Mutating a minibinder against barstar

The target is barstar, the barnase inhibitor: MKNIYVLEGKNIYDLDSFFKEFAKAVNAPNGYFGRNLMQFDDCLFGGYGLEAPCEIIWKNSNLSKEKLNSDMLREYYEEEKEWFEKNLIDEIKELRKNGQNPDKYDLTSLRGIRYSLEIIDKAKNGELSMFEEIVSEIESVTKRARLGWRINLKLE

The starting binder is: MLLFADLSDEQRSRLKSSIEELVRKNPGLTPKELLSRAKEEVRKVGVDLSDVSDPEFHAFLITVIILAVEERRGITDKEELHEYVRGLFR

The predicted pose of the binder on its target:
Amino acid sequence: MKNIYVLEGKNIYDLDSFFKEFAKAVNAPNGYFGRNLMQFDDCLFGGYGLEAPCEIIWKNSNLSKEKLNSDMLREYYEEEKEWFEKNLIDEIKELRKNGQNPDKYDLTSLRGIRYSLEIIDKAKNGELSMFEEIVSEIESVTKRARLGWRINLKLE
Amino acid sequence: MLLFADLSDEQRSRLKSSIEELVRKNPGLTPKELLSRAKEEVRKVGVDLSDVSDPEFHAFLITVIILAVEERRGITDKEELHEYVRGLFR
Repeated sequence: MKNIYVLEGKNIYDLDSFFKEFAKAVNAPNGYFGRNLMQFDDCLFGGYGLEAPCEIIWKNSNLSKEKLNSDMLREYYEEEKEWFEKNLIDEIKELRKNGQNPDKYDLTSLRGIRYSLEIIDKAKNGELSMFEEIVSEIESVTKRARLGWRINLKLE
Repeated sequence: MLLFADLSDEQRSRLKSSIEELVRKNPGLTPKELLSRAKEEVRKVGVDLSDVSDPEFHAFLITVIILAVEERRGITDKEELHEYVRGLFR
């Protein structure tokens, strides 16, 4: 038997409303299904209400798409970039505290900064929207979870 | 012509020392100017990198610069250091 979860696109106009609508659809414990895209991704792998295999039906998704735009994506990743810049300082200090040489690693924060810059550039050029980023994240789960944990997304 | 991953520990150490000296001698350089000058230090250590946009090379440069700026310019306040780091990626 396959679980079916329904998102109402008319209720989705920013990331917070998306997370709330998703949490409601999967009956997430305490209404939590992530507060950012990284936490949302983690929730898609189980433990927060969603059970796979499943199908997610995003009704009226064109209404959501118009609101989840490129400017929103740019702003999100500009904030993520700033967070990674601060975290880089902490990451370097932690490695030094453990007797390790920070300059020998491609640090997680540096990878995060580079990814953020790439997405910011695409968003500024209108080549990527927040809607497309969310869709891509959901659709990528099946490829990354190889143990029958399959998530199908249907845009209506 | 070499990839950054092919550098020996001695080559990395010489490059690191050259960047540290650059930071010490040039307290007036902006973060962007310092990063640009640090990329040029490769030639001084006799290394011809085939790809200066190599992520591992970039990571090495950024990390060495941050360590050197903290040590040689005394920037230990986190907010002040963050402003410098932001400048490296501006």

All structures and binding effects here are computed rather than measured.

Round one mutates the binder from K to W at position 16, V to A at 85 and R to Q at 86. The substitutions sharply reduce predicted affinity, leaving no reliable pose. K16 and R86 form salt bridges with the target's D103 and E82, which neutral replacements cannot keep, but no single mutation can be blamed.

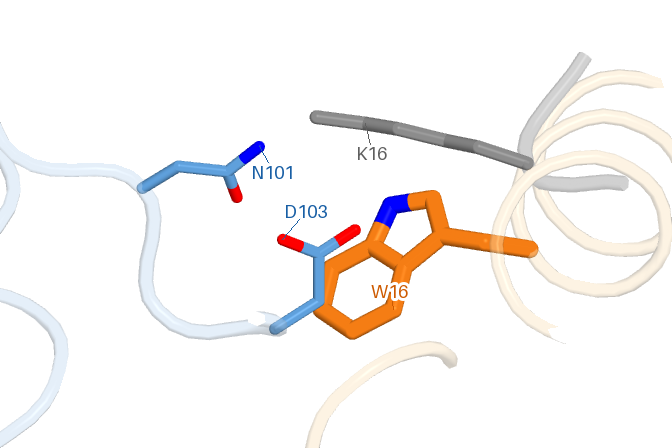
K to W at position 16 near target N101 and D103, with the old side chain gray, the new one orange and target residues blue. Only one of the repeated predictions is pictured each time, with dashes for its possible hydrogen bonds; some don't hold up in repeat predictions, and the text doesn't count them.

Round two returns to the parent sequence for I to V at position 66, H to F at 82 and R to T at 86. The predicted verdict is greatly reduced binding. V66 loses the target's L88, F82 cannot make histidine's hydrogen bond to target E85, and T86 gives up the salt bridge to target E82.

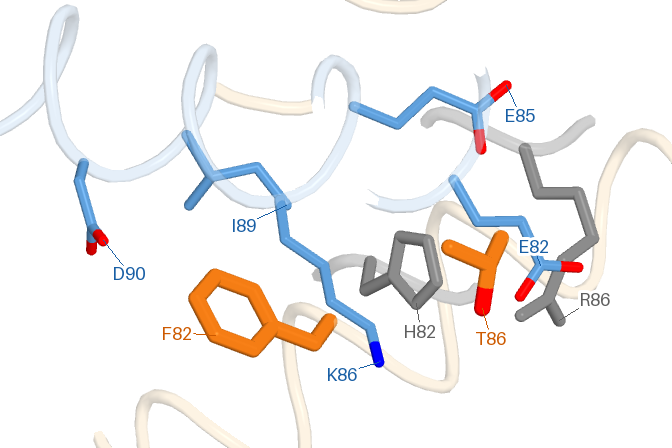
H to F at position 82 and R to T at 86, with target E82, E85, K86, I89 and D90.

In round three, where T to N at position 76, L to K at 81 and H to F at 82 are made, modelled affinity plunges. No dependable pose emerges. One possible contributor is the charge placed where the binder's L81 rested against the target's hydrophobic I89.

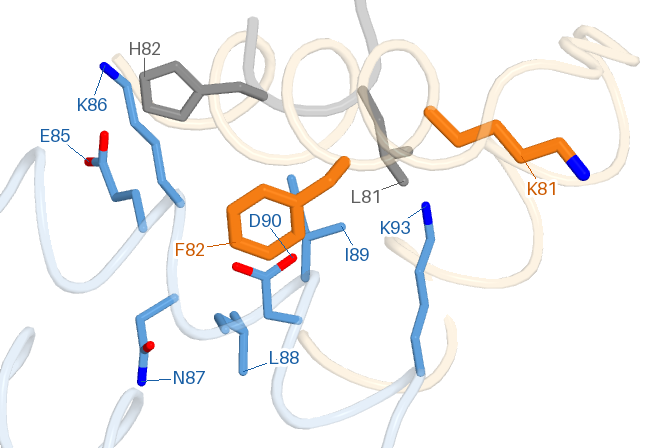
H to F at position 82 and L to K at 81, laid onto the parent pose near target E85, K86 and I89.

Round four's mutant has R to K at position 12, F to A at 60 and E to L at 70; its predicted binding is greatly diminished. The pose is too uncertain to read, though the mutations remove both the ring that meets target D103 and the acid that pairs with target R96.

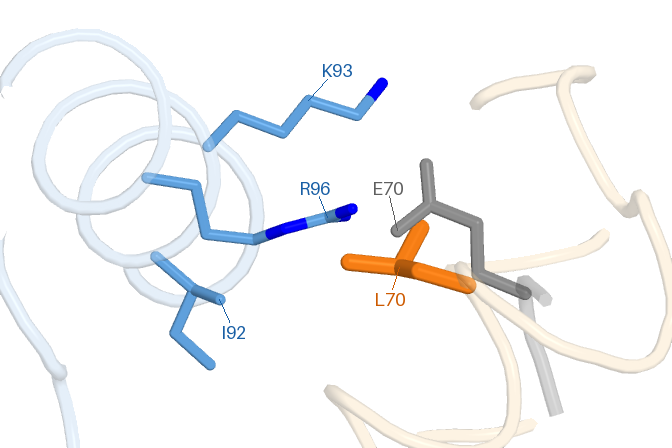
E to L at position 70, with target I92, K93 and R96.

In round five, the F to V substitution at position 89 reduces predicted affinity. Valine, in the binder's fourth helix, still touches target I113 and adds target E85. The larger ring may simply fill this space better.

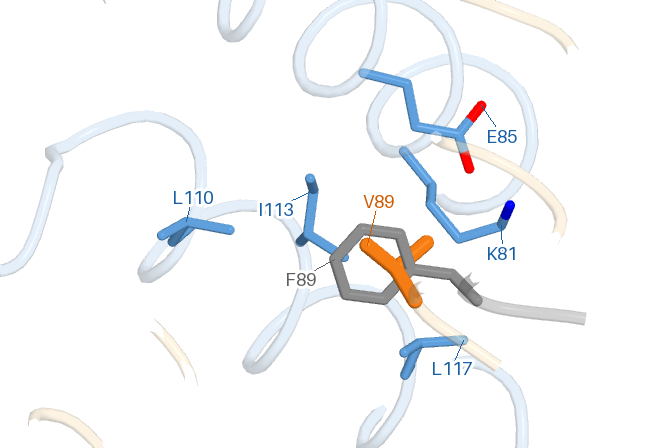
F to V at position 89, with target E85, L110, I113 and L117.

Round six tests H to F at position 82 alone, and the computed verdict is much weaker binding. This fourth-helix residue still lies against the target's E82, E85 and K86, but the hydrogen bond to E85 disappears, and contacts along the binder's third helix rearrange. Such a charged patch seems to need histidine's polar ring. This mutation alone could account for the declines in rounds two and three.

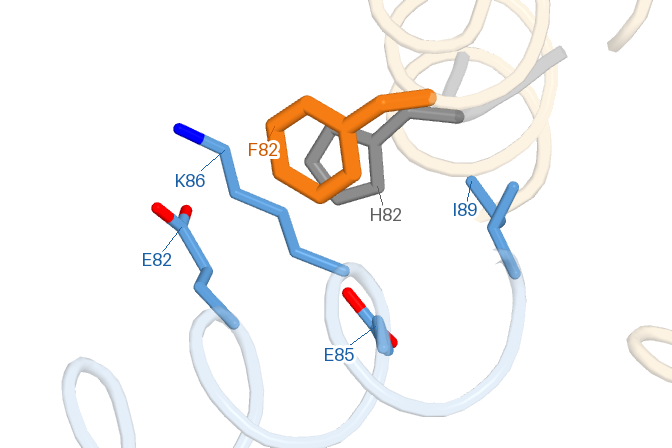
H to F at position 82, with target E82, E85, K86 and I89.

Where round seven puts H to Y at position 82, predicted affinity falls steeply. Tyrosine has a hydroxyl, yet it makes no hydrogen bond to target E85, and the pose shifts. Histidine's size and the placement of its nitrogens probably matter as well as its polarity.

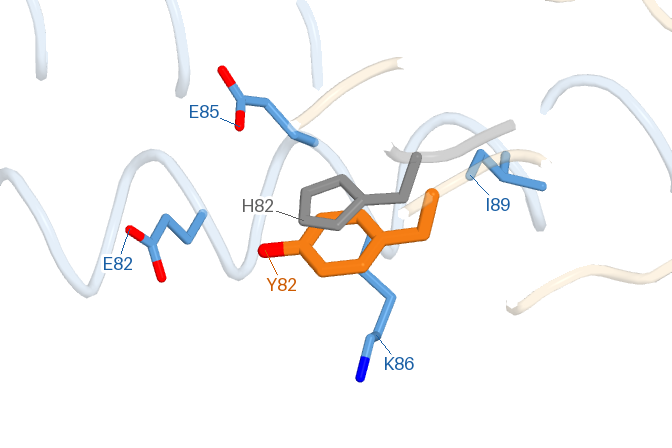
H to Y at position 82, with target E82, E85, K86 and I89.

Round eight's mutant is I to V at position 66, and its modelled binding is preserved. The shorter side chain in the third helix lets go of target L88 but keeps I92, so a slight trim seems tolerable. The parent sequence stays.

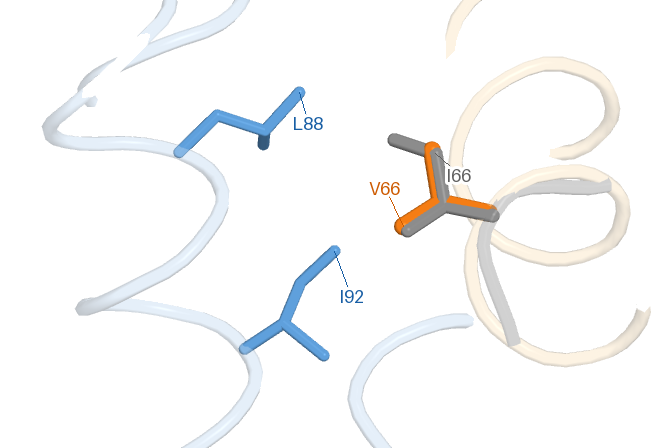
I to V at position 66, with target L88 and I92.

In round nine, the substitutions F to I at position 60, L to I at 67 and L to P at 81 sharply reduce predicted affinity. No trustworthy pose remains. In the parent these residues touch the target's D103, R96, P102 and I89. Proline could disrupt the fourth helix, though its effect is not isolated.

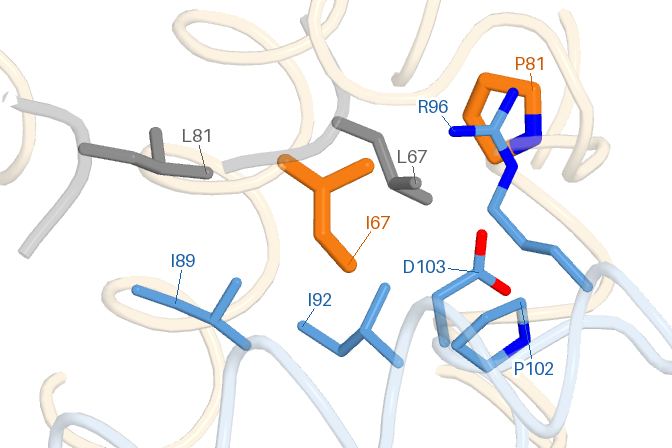
L to I at position 67 and L to P at 81, laid onto the parent pose near target I89, R96 and P102.

The predicted verdict on round ten's K to R at position 16 is essentially unchanged binding. Arginine keeps the salt bridge from the first helix to target D103, suggesting that either positive side chain serves. The parent keeps its lysine.

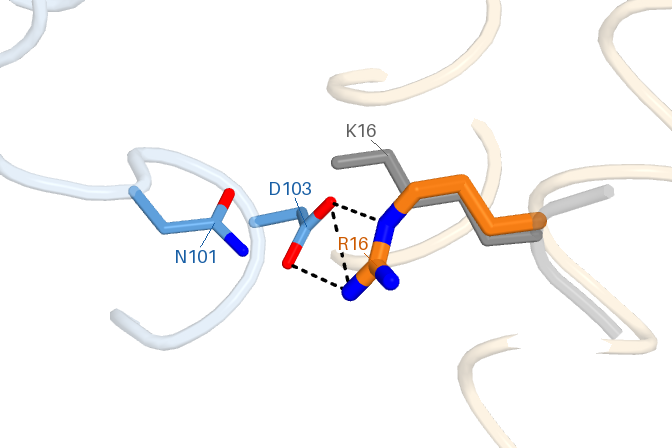
K to R at position 16, with target N101 and D103.

In round eleven, where V to Y at position 85 is made, computed affinity drops steeply. The binder's valine sits against the target's E85 and I89, while the mutant has no credible pose. A bulky ring probably does not fit between these helices.

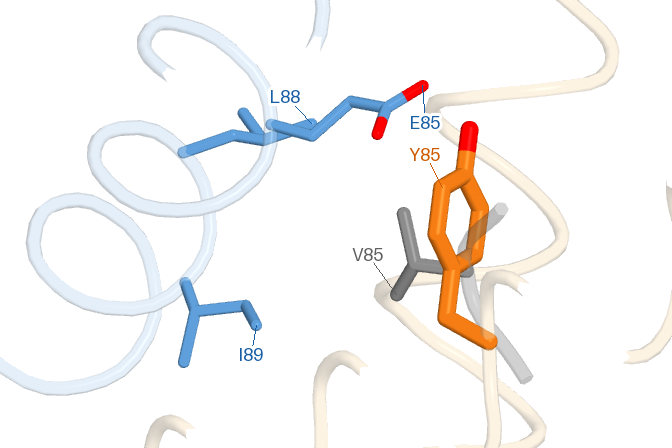
V to Y at position 85, with target E85, L88 and I89.

Round twelve's mutant carries F to P at position 60, I to L at 62 and R to K at 86; predicted binding is much diminished. P60 and L62 only graze the target's D103 and L110, and K86 loses the salt bridge to target E82 despite keeping its charge. Proline may also strain the third helix, so the cause remains open.

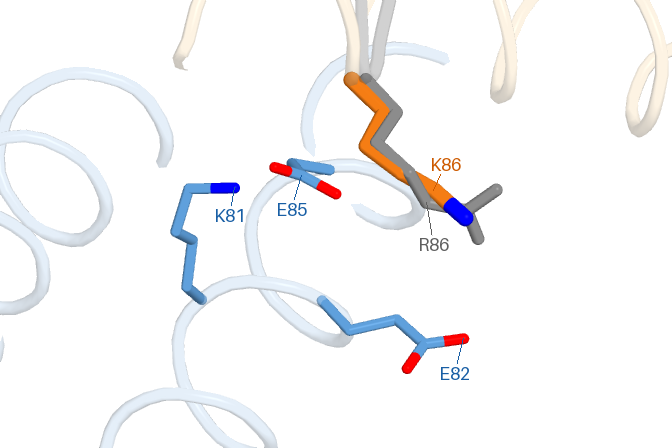
R to K at position 86, with target K81, E82 and E85.

In round thirteen, the A to N substitution at position 59 is about neutral for predicted affinity. Asparagine reaches further than alanine, resting on target L110 and hydrogen bonding to R114, but the binder's I62 loses L110. Gain and loss may cancel, and the mutation is not kept.

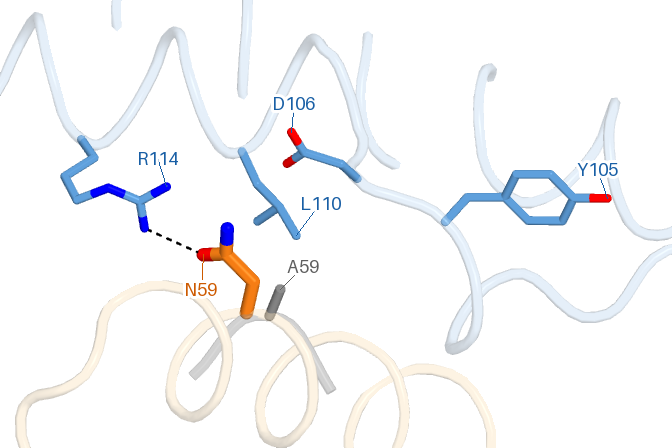
A to N at position 59, with target D106, L110 and R114.

Round fourteen combines L to I at position 3, L to M at 35 and T to V at 63, and the predicted verdict is greatly improved binding. The pose shifts: where threonine touched target P102 and D103, valine meets L88, L107 and L110. Swapping a hydroxyl for a methyl plausibly suits these leucines. The binder's M1 also reaches target L110. Positions 3 and 35 make no steady target contact, but cannot be ruled out as contributors. All three mutations enter the parent sequence.

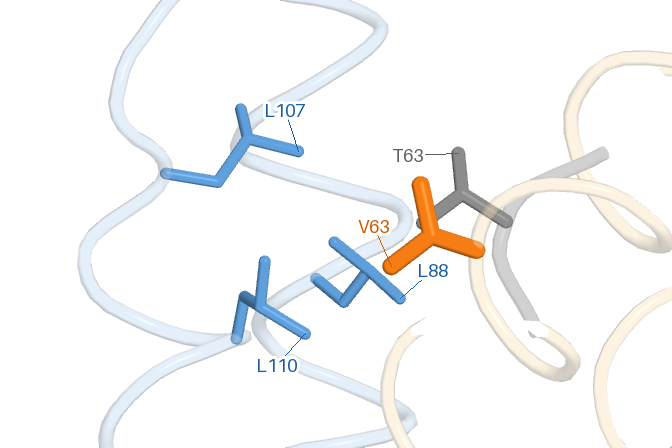
T to V at position 63, with the old binder laid onto the new pose beside target L88, L107 and L110.

Where round fifteen makes T to S at position 76, modelled affinity is preserved. This loop residue hydrogen bonds to target K93 through the backbone in both versions, which likely explains the indifference. Threonine stays.

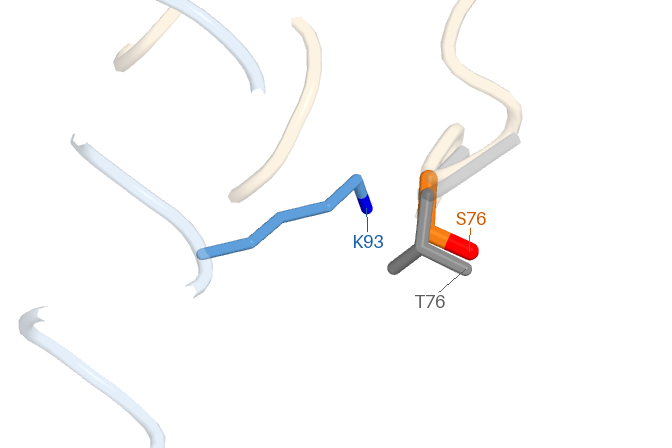
T to S at position 76, with target K93.

Round sixteen's mutant is V to R at position 63; its predicted binding is greatly diminished. Arginine touches target D103 and hydrogen bonds to the backbone of Y105, but leaves L88 and L107. New salt bridges elsewhere do not rescue it. A long, charged side chain appears ill suited to the leucine patch.

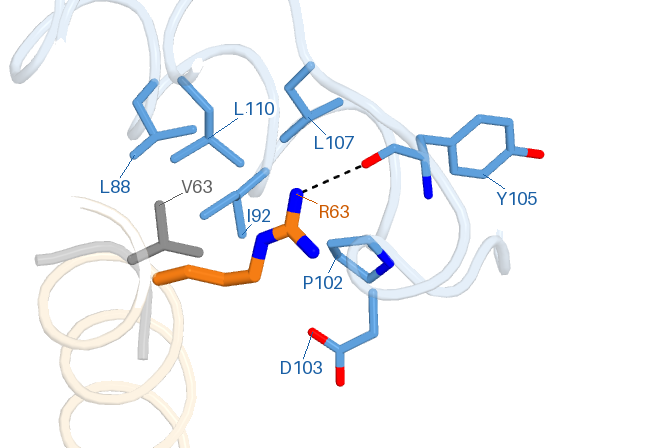
V to R at position 63, with target L88, D103, Y105, L107 and L110.

In round seventeen, the V to L substitution at position 23 enhances predicted affinity. Neither residue steadily touches the target, so any effect is presumably indirect, perhaps through the first helix's packing within the binder. The binder's M1, I3 and A5 gain contacts with target R111, D106 and K104, while some others are lost, including V63 with target L110. L23 joins the parent sequence.

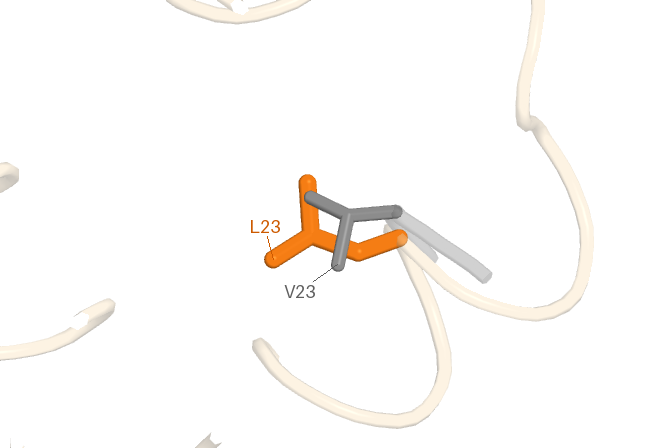
V to L at position 23, with no target residue close enough to be drawn.

The computed verdict on round eighteen's K to R at position 78 is unchanged binding. Both side chains lie against the target's K86, I89 and D90 and form a salt bridge with D90, so the shared charge seems sufficient. Lysine stays.

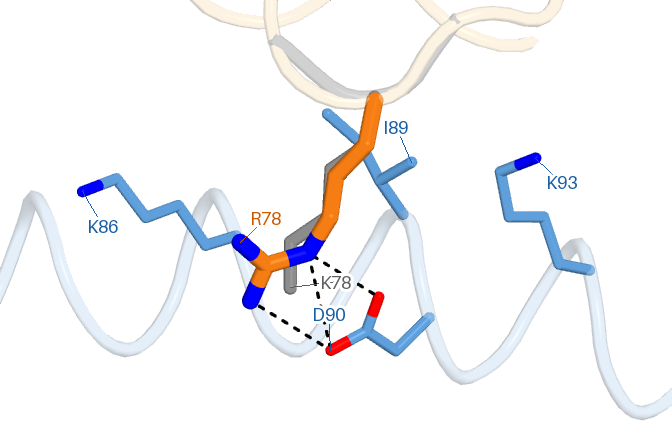
K to R at position 78, with target K86, I89, D90 and K93.

The best design is round seventeen's, carrying I3, L23, M35 and V63. Its modelled interface is confident, and it is predicted to bind far better than the start: MLIFADLSDEQRSRLKSSIEELLRKNPGLTPKELMSRAKEEVRKVGVDLSDVSDPEFHAFLIVVIILAVEERRGITDKEELHEYVRGLFR

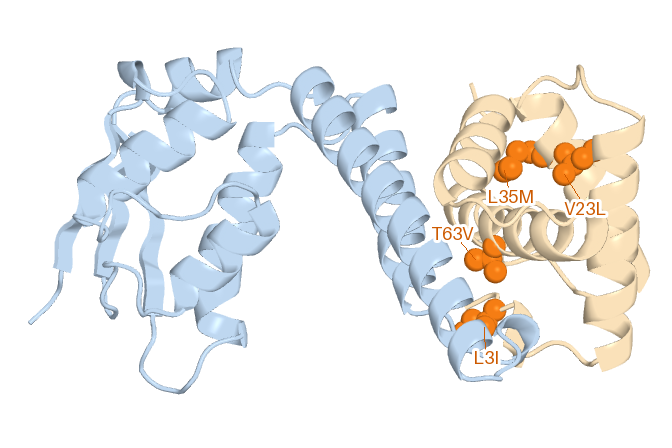
The final complex, with the target pale blue, the binder pale orange and side chains that differ from the start as orange spheres.

For this target, the predictions favor a hydrophobic center with polar partners around it. The binder's V63, I66, L67 and L81 cover the target's L88, I89, I92 and P102, while its N-terminal loop lies along target residues 103 to 114. Position 63 does best small and nonpolar, and 66 accepts isoleucine or valine. Valine is preferred to tyrosine at 85, phenylalanine to valine at 89, and leucine to valine at 23, away from the interface.

Around that center, the models favor histidine at 82 for its hydrogen bond to target E85, and lysine or arginine at 16 and 78, facing target D103 and D90. The binder's E70 and R86 pair with target R96 and E82, though neither was tested alone. The changes to avoid are phenylalanine or tyrosine at 82, a bulky ring at 85, arginine at 63 and, less certainly, proline in the contacting helices.